# Substitutions in a nanobody against a phasin domain-containing protein

The target is a phasin domain-containing protein: MHQISEENVHLTFKHALLAKKHGDFVVAIGKRLQKHENLMVQEYGYSIEQYGKLIQYYATQSLMYSKLLMQGHHVADFYTKAVESRMMAAKVHSMAVSIYSRAIEETIDRVSDRMCLS

The starting nanobody, numbered sequentially along its chain: QVQLQESGGGLVQAGGSLRLSCKASGITLDDYVVTWYRQAPGKERELVALIFEGGTTDTVDSVKGRFTISRDNVQNTVYLEMNNLKPEDTAVYYCNAVDMDTNVEYWGQGTQVTVSS

The predicted pose of the binder on its target:
């Protein structure tokens, strides 16, 4: 990989937008679970919300670095930071899905359908 | 109404220091990515530094180690601390705040920094 193409920058931007949407969705699910009457479901909801916020954090960093690169601000390490931040967002998203799967096994099934839609 | 107001610019000798302020009204800066840009006469506006909602910062290589961006949430103000100033730092400095959810952004009017040799 001898050059960072405009195509790769645009792809990184698209992936960051998707990661942000995943974070928003995970936060919303976490908040909804916290309104559930079952205390165990509420506890899982809180954890899921915190992971959702962490996804948003990394996705926002990736999105901003990608945006700056597309605007012509060719700072050498911004591409690397955009990719690494997106990869962290994806990793946290996987962790959130894992927690949600355990919540399904112990609690209410219909919440899982919203987490699995993608 | 939303307003960003830069202050702290001026004339300084090379090697000197200045601290720029970007004070906001009508929004809470902690909810925004706040960026300092600069534009010298006859040149394109260029990025200087940014601070994310969570407090993570970054600066461009040409000012790294000399400029520091920070946020004071009580004062609703973002600062750019500029040390070891050089004549090539001479520019109008602009504060920008962008909401990464809505893509709405606000600009200040700018503050002049002039570094004499």
């Amino acid at each position: 990989m001898h050059q960072i193409s405009e195509e790769n920058v645009h792809l990184t931007f698209k992936h960051a937008l998707l990661a942000k949407k995943h974070g928003d969705f995970v936060v919303a699910i976490g908040k909804r679970l916290q309104k559930h009457e079952n205390l165990m479901v509420q506890e899982y909801g809180y954890s899921i919300e915190q992971y959702g916020k962490l996804i948003q954090y990394y996705a926002t960093q990736s999105l901003m670095y990608s945006k700056l690169l597309m605007q012509g601000h060719h700072v050498a390490d911004f591409y690397t930071k955009a990719v690494e931040s997106r990869m962290m967002a994806a990793k946290v998203h996987s962790m959130a899905v894992s927690i949600y799967s355990r919540a399904i096994e112990e609690t209410i099934d219909r919440v899982s359908d919203r987490m699995c839609l993608s | 109404q939303v307003q960003l107001q830069e202050s702290g610019g001026g004339l300084v000798q090379a090697g000197g220091s200045l601290r720029l302020s970007c004070k906001a009204s009508g929004i809470t800066l902690d909810d925004y990515v706040v960026t300092w840009y600069r534009q010298a006469p006859g040149k394109e506006r260029e990025l200087v530094a940014l601070i994310f909602e969570g407090g993570t910062t970054d600066t461009v290589d040409s000012v790294k180690g000399r400029f520091t961006i920070s946020r004071d949430n009580v004062q609703n103000t973002v600062y750019l601390e500029m040390n070891n100033l050089k004549p090539e730092d001479t520019a109008v400095y602009y504060c920008n705040a962008v909401d990464m959810d809505t893509n709405v952004e606000y600009w200040g009017q700018g503050t002049q920094v002039t570094v004499s040799s």

All structures and binding outcomes here are predicted from modelled complexes, not measured.

1. Suppose M100Q/N103E were present in CDR3. Would the nanobody become a poorer binder? Prediction: Yes, far poorer. Met100 lies against target Thr60, Leu63 and Met64, while Asn103 only grazes target Lys67. The variant cannot be placed reliably. Lost hydrophobic packing may contribute, but this step does not separate the substitutions.

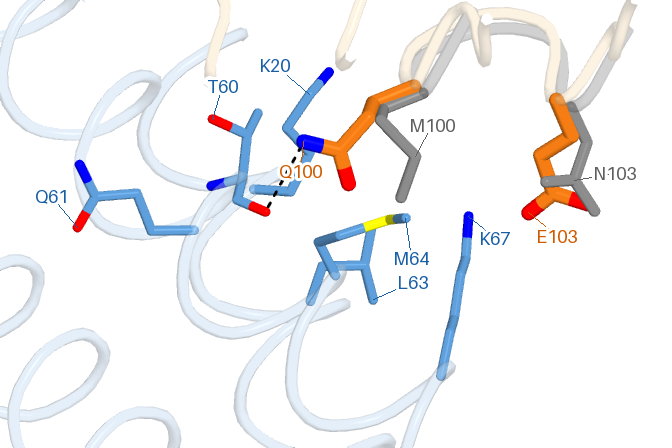
M100Q/N103E near target Thr60, Leu63, Met64 and Lys67, with old side chains gray, new ones orange and target residues blue. Here and below, any dashes link polar atoms that lie close in one sampled model; a bond that most other predictions lack is treated as absent in the text.

2. Is the CDR2 variant L50Q/E53L stronger or weaker than its parent, the best design so far? Prediction: Much weaker. Leu50 merely brushes target Met64 and Leu68, and Glu53 brushes target Thr60. Such light contacts do not explain why the variant lacks a clear binding mode.

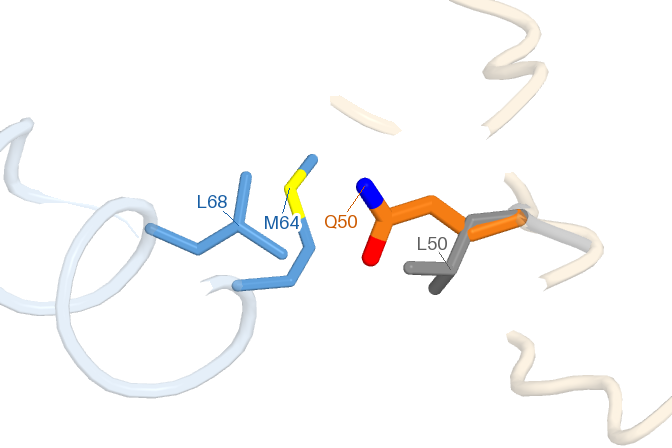
L50Q overlaid on the parent's pose, beside target Met64 and Leu68.

3. Suppose L50Y were introduced. What would happen to binding? Prediction: It would probably weaken sharply. No dependable complex emerges. Although Leu50 makes little contact with target Met64 and Leu68, its space may be too tight for an aromatic ring.

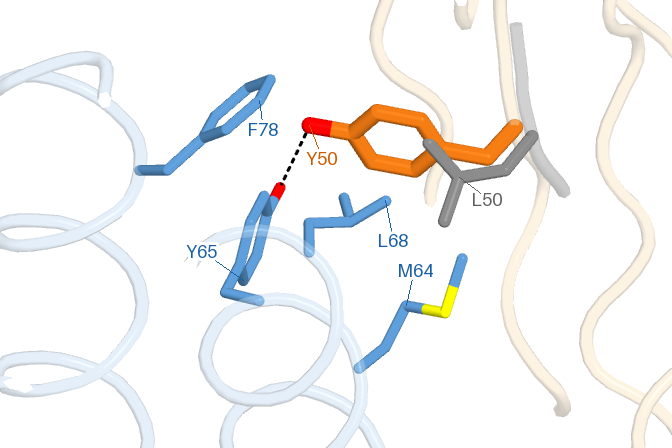
L50Y with target Met64, Tyr65, Leu68 and Phe78.

4. In which direction does D101L, in CDR3, move binding? Prediction: Neither up nor down. Asp101 forms a salt bridge with target Lys20 but sits near the like charge of target Asp24. Leucine instead rests against target Lys20 and Thr60, so packing and relief from repulsion may offset the lost bridge. The substitution is not kept.

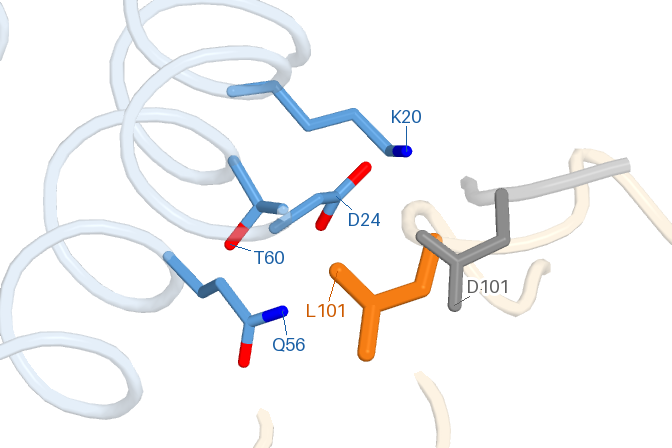
D101L with target Lys20, Asp24, Gln56 and Thr60.

5. Does binding rise after G54L, in CDR2? Prediction: No, it stays flat. Gly54 hardly reaches target Tyr57, whereas leucine packs against that ring, as the binder's Phe52 now does too. The added contact brings no evident benefit, and the parent stays.

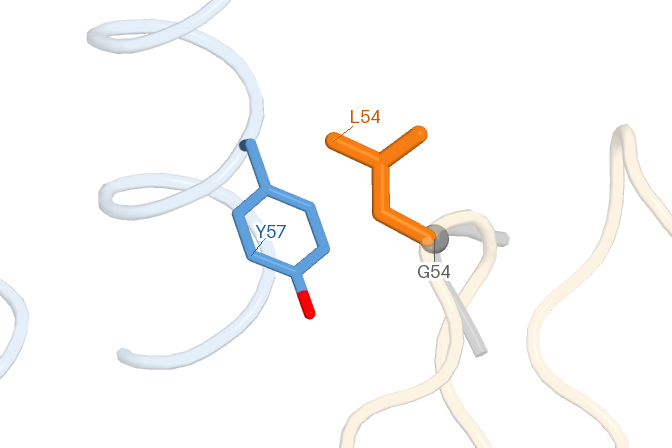
G54L beside target Tyr57.

6. Would D58M, in CDR2, make this a poorer binder? Prediction: Yes, by a wide margin. Asp58 packs against target Tyr65, hydrogen-bonds to it and pairs with target Lys81. With methionine the model finds no convincing fit, suggesting that this site prefers a short polar side chain.

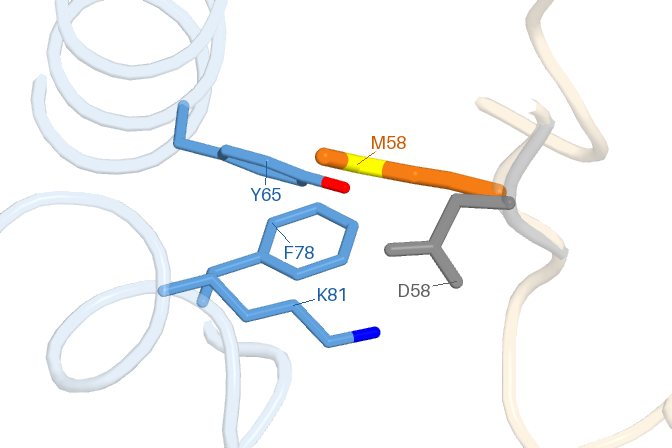
D58M overlaid on the parent's pose, with target Tyr65, Phe78 and Lys81.

7. Which better describes L50V/F52Y, stronger than the parent or weaker? Prediction: Far weaker. Phe52 in CDR2 nestles against target Gln61, Met64 and Tyr65, while Leu50 touches the target only lightly. The variant's placement is uncertain, and either the added hydroxyl or the shortened side chain at 50 could be responsible.

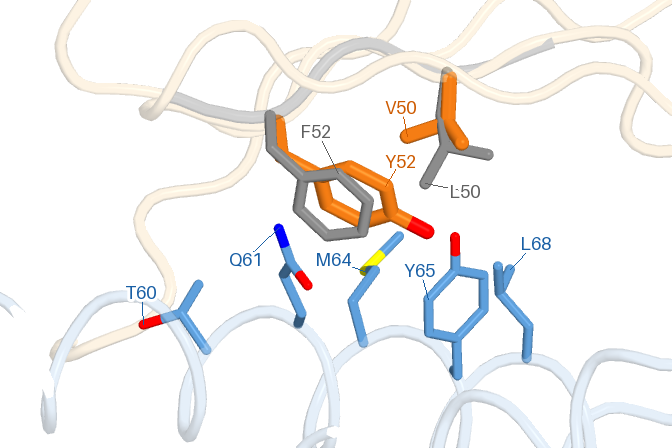
L50V/F52Y overlaid on the parent's pose, with target Gln61, Met64, Tyr65 and Leu68.

8. What would happen to binding if E53P/V98E were introduced? Prediction: It would likely improve. In CDR3, Val98 lies against target Met64, whereas Glu98 lies along target Lys67 and forms a salt bridge with it. Position 53 only trades a faint contact with target Thr60 for one with Tyr57. The charge pair is a plausible cause, though proline may also help by stiffening CDR2. Both substitutions are carried forward in the new parent.

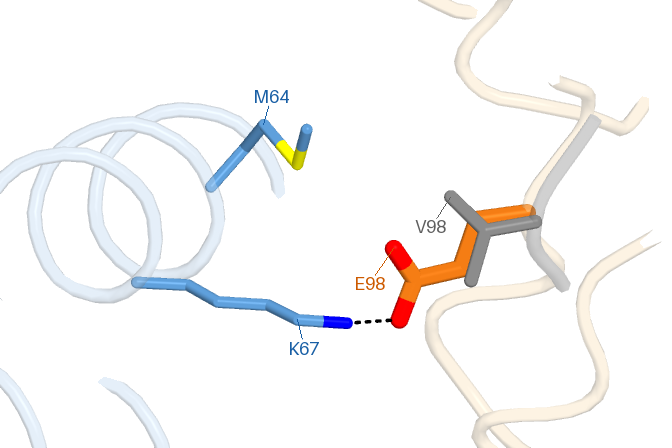
V98E with target Met64 and Lys67.

9. Which way does binding move with L50Q/D101S? Prediction: Steeply downward. Serine cannot keep Asp101's salt bridge to target Lys20, and glutamine puts a polar group where Leu50 faces target Met64 and Leu68. No trustworthy complex results. Every variant that replaces Leu50 fares badly, which casts suspicion on that change.

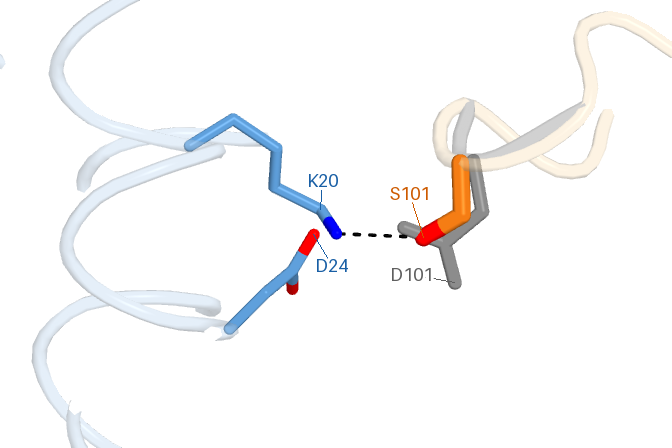
D101S with target Lys20 and Asp24.

10. Does binding rise after M100Q alone? Prediction: No, it falls. Met100 spans target Thr60, Leu63 and Met64, but glutamine keeps only Thr60. The binder's Tyr37 and Glu98 also lose their packing against target His73 and Lys67, respectively. A polar amide seems a poor match for this largely hydrophobic patch.

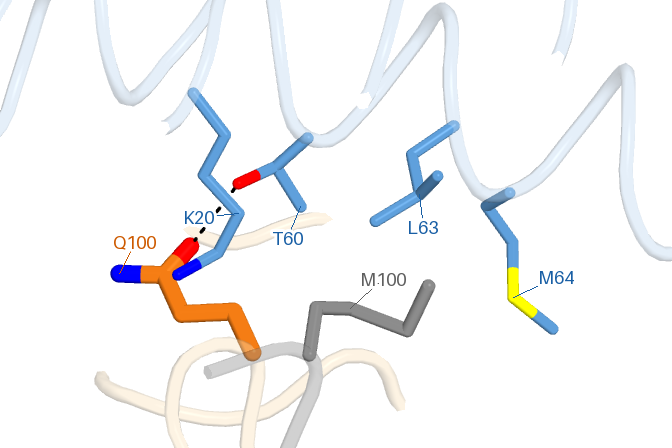
M100Q with target Lys20, Thr60, Leu63 and Met64.

11. Suppose M100A were present. Would the binder be poorer? Prediction: Yes, poorer. Alanine likewise retains target Thr60 and gives up Leu63 and Met64, while the binder's Leu47 loses target Leu68. Together with glutamine, this suggests that position 100 needs both reach and nonpolar character.

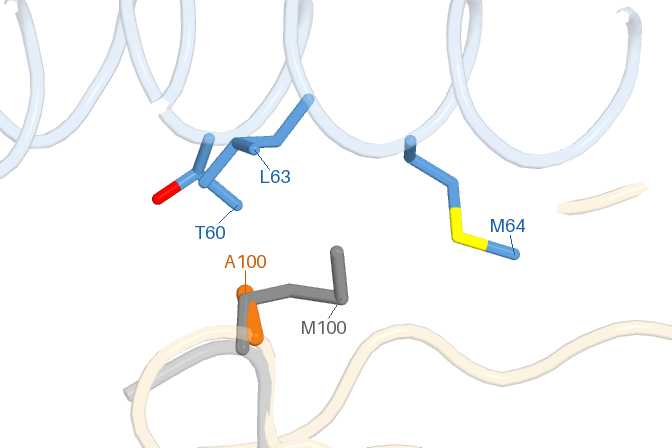
M100A with target Thr60, Leu63 and Met64.

12. Is F52I a stronger or a weaker binder than the parent? Prediction: A much weaker one. In this parent, Phe52 covers target Thr60, Gln61, Met64 and Tyr65. The variant has no well-defined position on the target, perhaps because branched isoleucine cannot reproduce the ring's broad face.

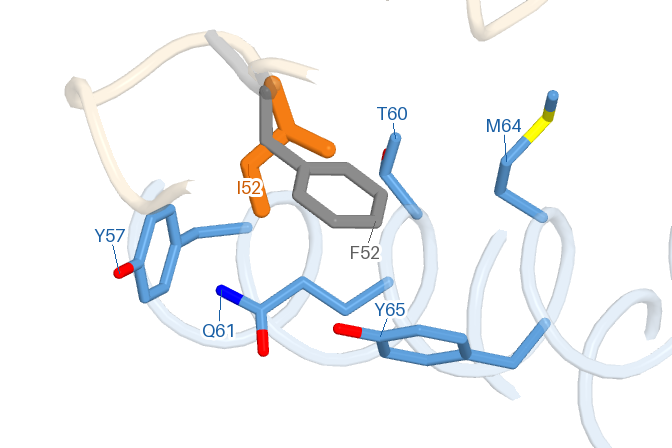
F52I overlaid on the parent's pose, with target Thr60, Gln61, Met64 and Tyr65.

13. What would F52L do to binding? Prediction: It would probably weaken it greatly. Leucine branches farther from the backbone than isoleucine, more as phenylalanine does, yet the complex is again unresolved. Hydrophobicity alone appears insufficient against target Met64 and Tyr65.

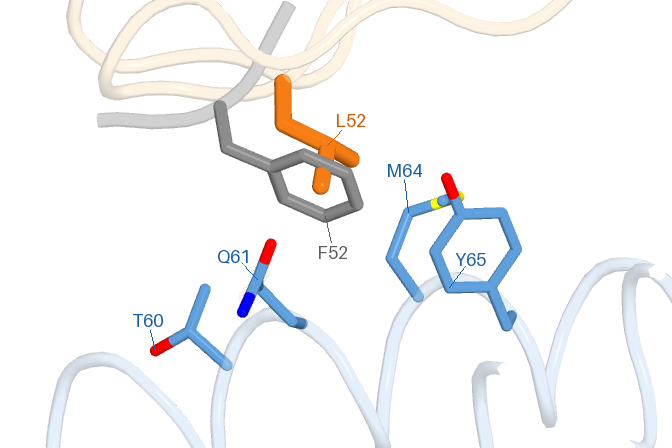
F52L with target Thr60, Gln61, Met64 and Tyr65.

14. For F52D, what is the direction of any change in binding? Prediction: Far downward. Aspartate removes the ring and brings a charge that would probably be costly to bury against target Met64. As with the other replacements of Phe52, no credible arrangement is found.

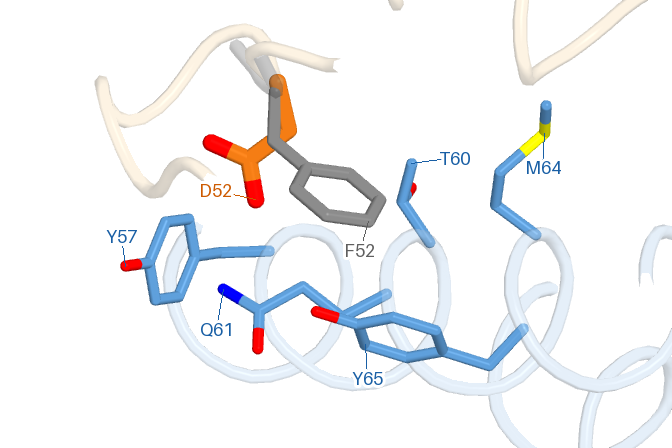
F52D overlaid on the parent's pose, with target Thr60, Gln61, Met64 and Tyr65.

15. Does binding rise after D58S/D101M? Prediction: No, it stays about level. The salt bridges to target Lys81 and Lys20 both go, and Met101 only skims target Thr60. Ser58, however, hydrogen-bonds to target Tyr65 and Asp77 and packs against Tyr65 and Phe78. The binder shifts: its Pro53 and Gly54 engage target Tyr57, its Thr56 moves from that residue to target Tyr65, and its Tyr37 and Leu47 leave target His73. Gains may balance losses, and the parent is retained.

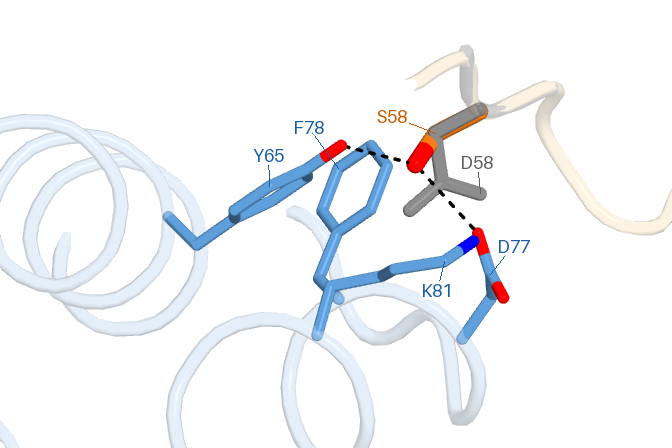
D58S with the parent overlaid on the new pose, near target Tyr65, Asp77, Phe78 and Lys81.

16. Would V33E, in CDR1, give a poorer binder? Prediction: Yes, a far poorer one. Val33 sits against target Met64, and the variant cannot be positioned with any certainty. A longer, charged side chain probably suits this nonpolar contact badly.

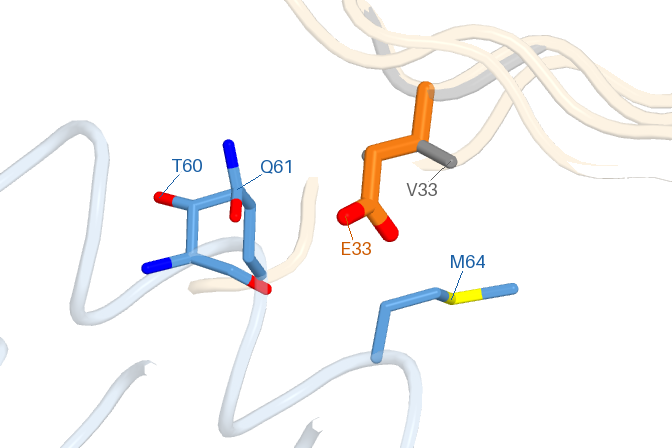
V33E overlaid on the parent's pose, with target Thr60, Gln61 and Met64.

17. Is D101L, made on the E53P/V98E parent, stronger or weaker than that parent? Prediction: Stronger. Leucine again gives up the bridge to target Lys20 and removes the like charge near Asp24, this time packing against target Lys20 and Gln56. The binder's Thr56 loses its hydrogen bond to target Gln61. The same substitution is neutral in step 4, so its value seems to depend on the surrounding sequence. It is carried forward.

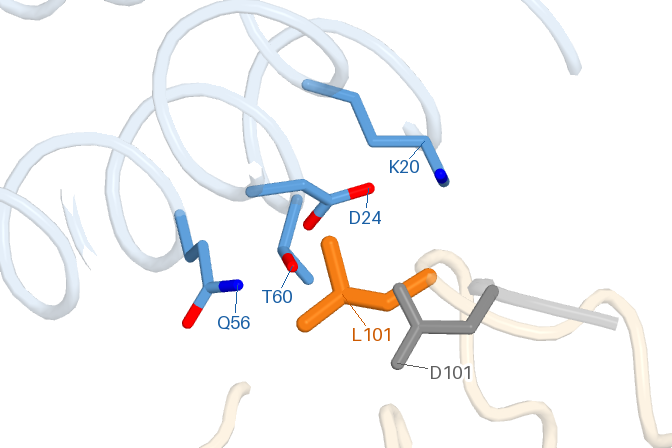
D101L with target Lys20, Asp24, Gln56 and Thr60.

18. Suppose E98D were introduced. What would happen to binding? Prediction: It would probably weaken severely. Aspartate keeps the salt bridge to target Lys67 but no longer packs along it, and the binder's Leu101 loses target Gln56. Since the charge is unchanged, glutamate's extra methylene appears to matter. The parent stays.

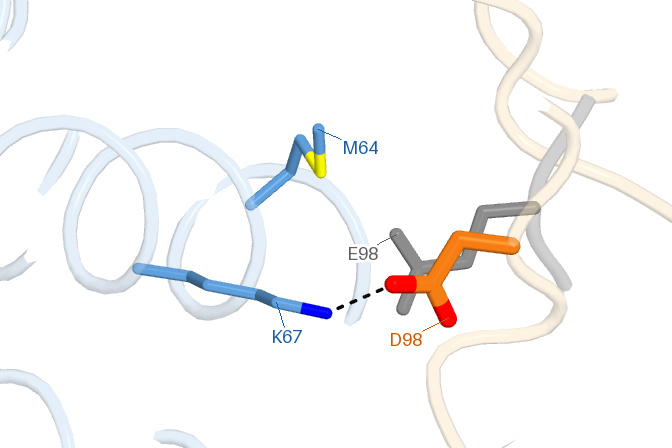
E98D with target Met64 and Lys67.

The best design overall carries E53P/V98E/D101L and is predicted to bind far better than the start, with a confidently modelled interface: QVQLQESGGGLVQAGGSLRLSCKASGITLDDYVVTWYRQAPGKERELVALIFPGGTTDTVDSVKGRFTISRDNVQNTVYLEMNNLKPEDTAVYYCNAEDMLTNVEYWGQGTQVTVSS

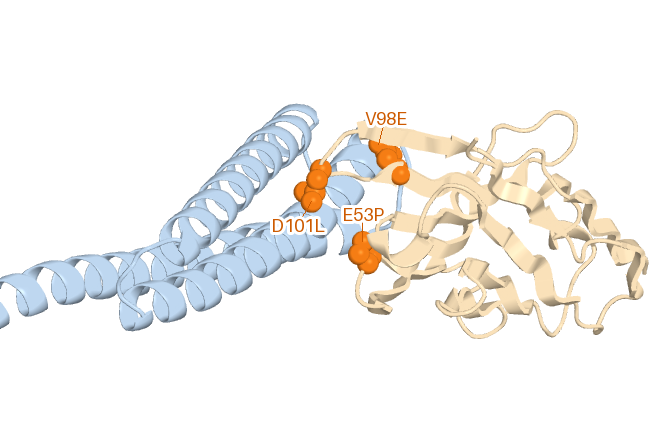
The final complex, with the target pale blue, the binder pale orange and the E53P/V98E/D101L side chains as orange spheres.

The predictions favor a binder that covers the helical surface around target Met64 with nonpolar side chains: compact Val33, the ring of Phe52 and long Met100, with Leu50 preserved alongside. In the binder's framework, Tyr37, Leu47 and Val60 extend the modelled contact across target Leu68, His73, Val75 and Phe78, though no step tests them.

Around this core, they favor a glutamate at 98, long enough both to pair with target Lys67 and to pack along it, and a leucine at 101 against target Lys20 and Gln56. Pro53 accompanies these, but its own contribution is unknown. Position 58 appears to suit a short polar side chain that hydrogen-bonds to target Tyr65. The predictions argue against replacing Leu50 or Phe52, putting glutamate at 33 or methionine at 58, making position 100 small or polar, and shortening Glu98.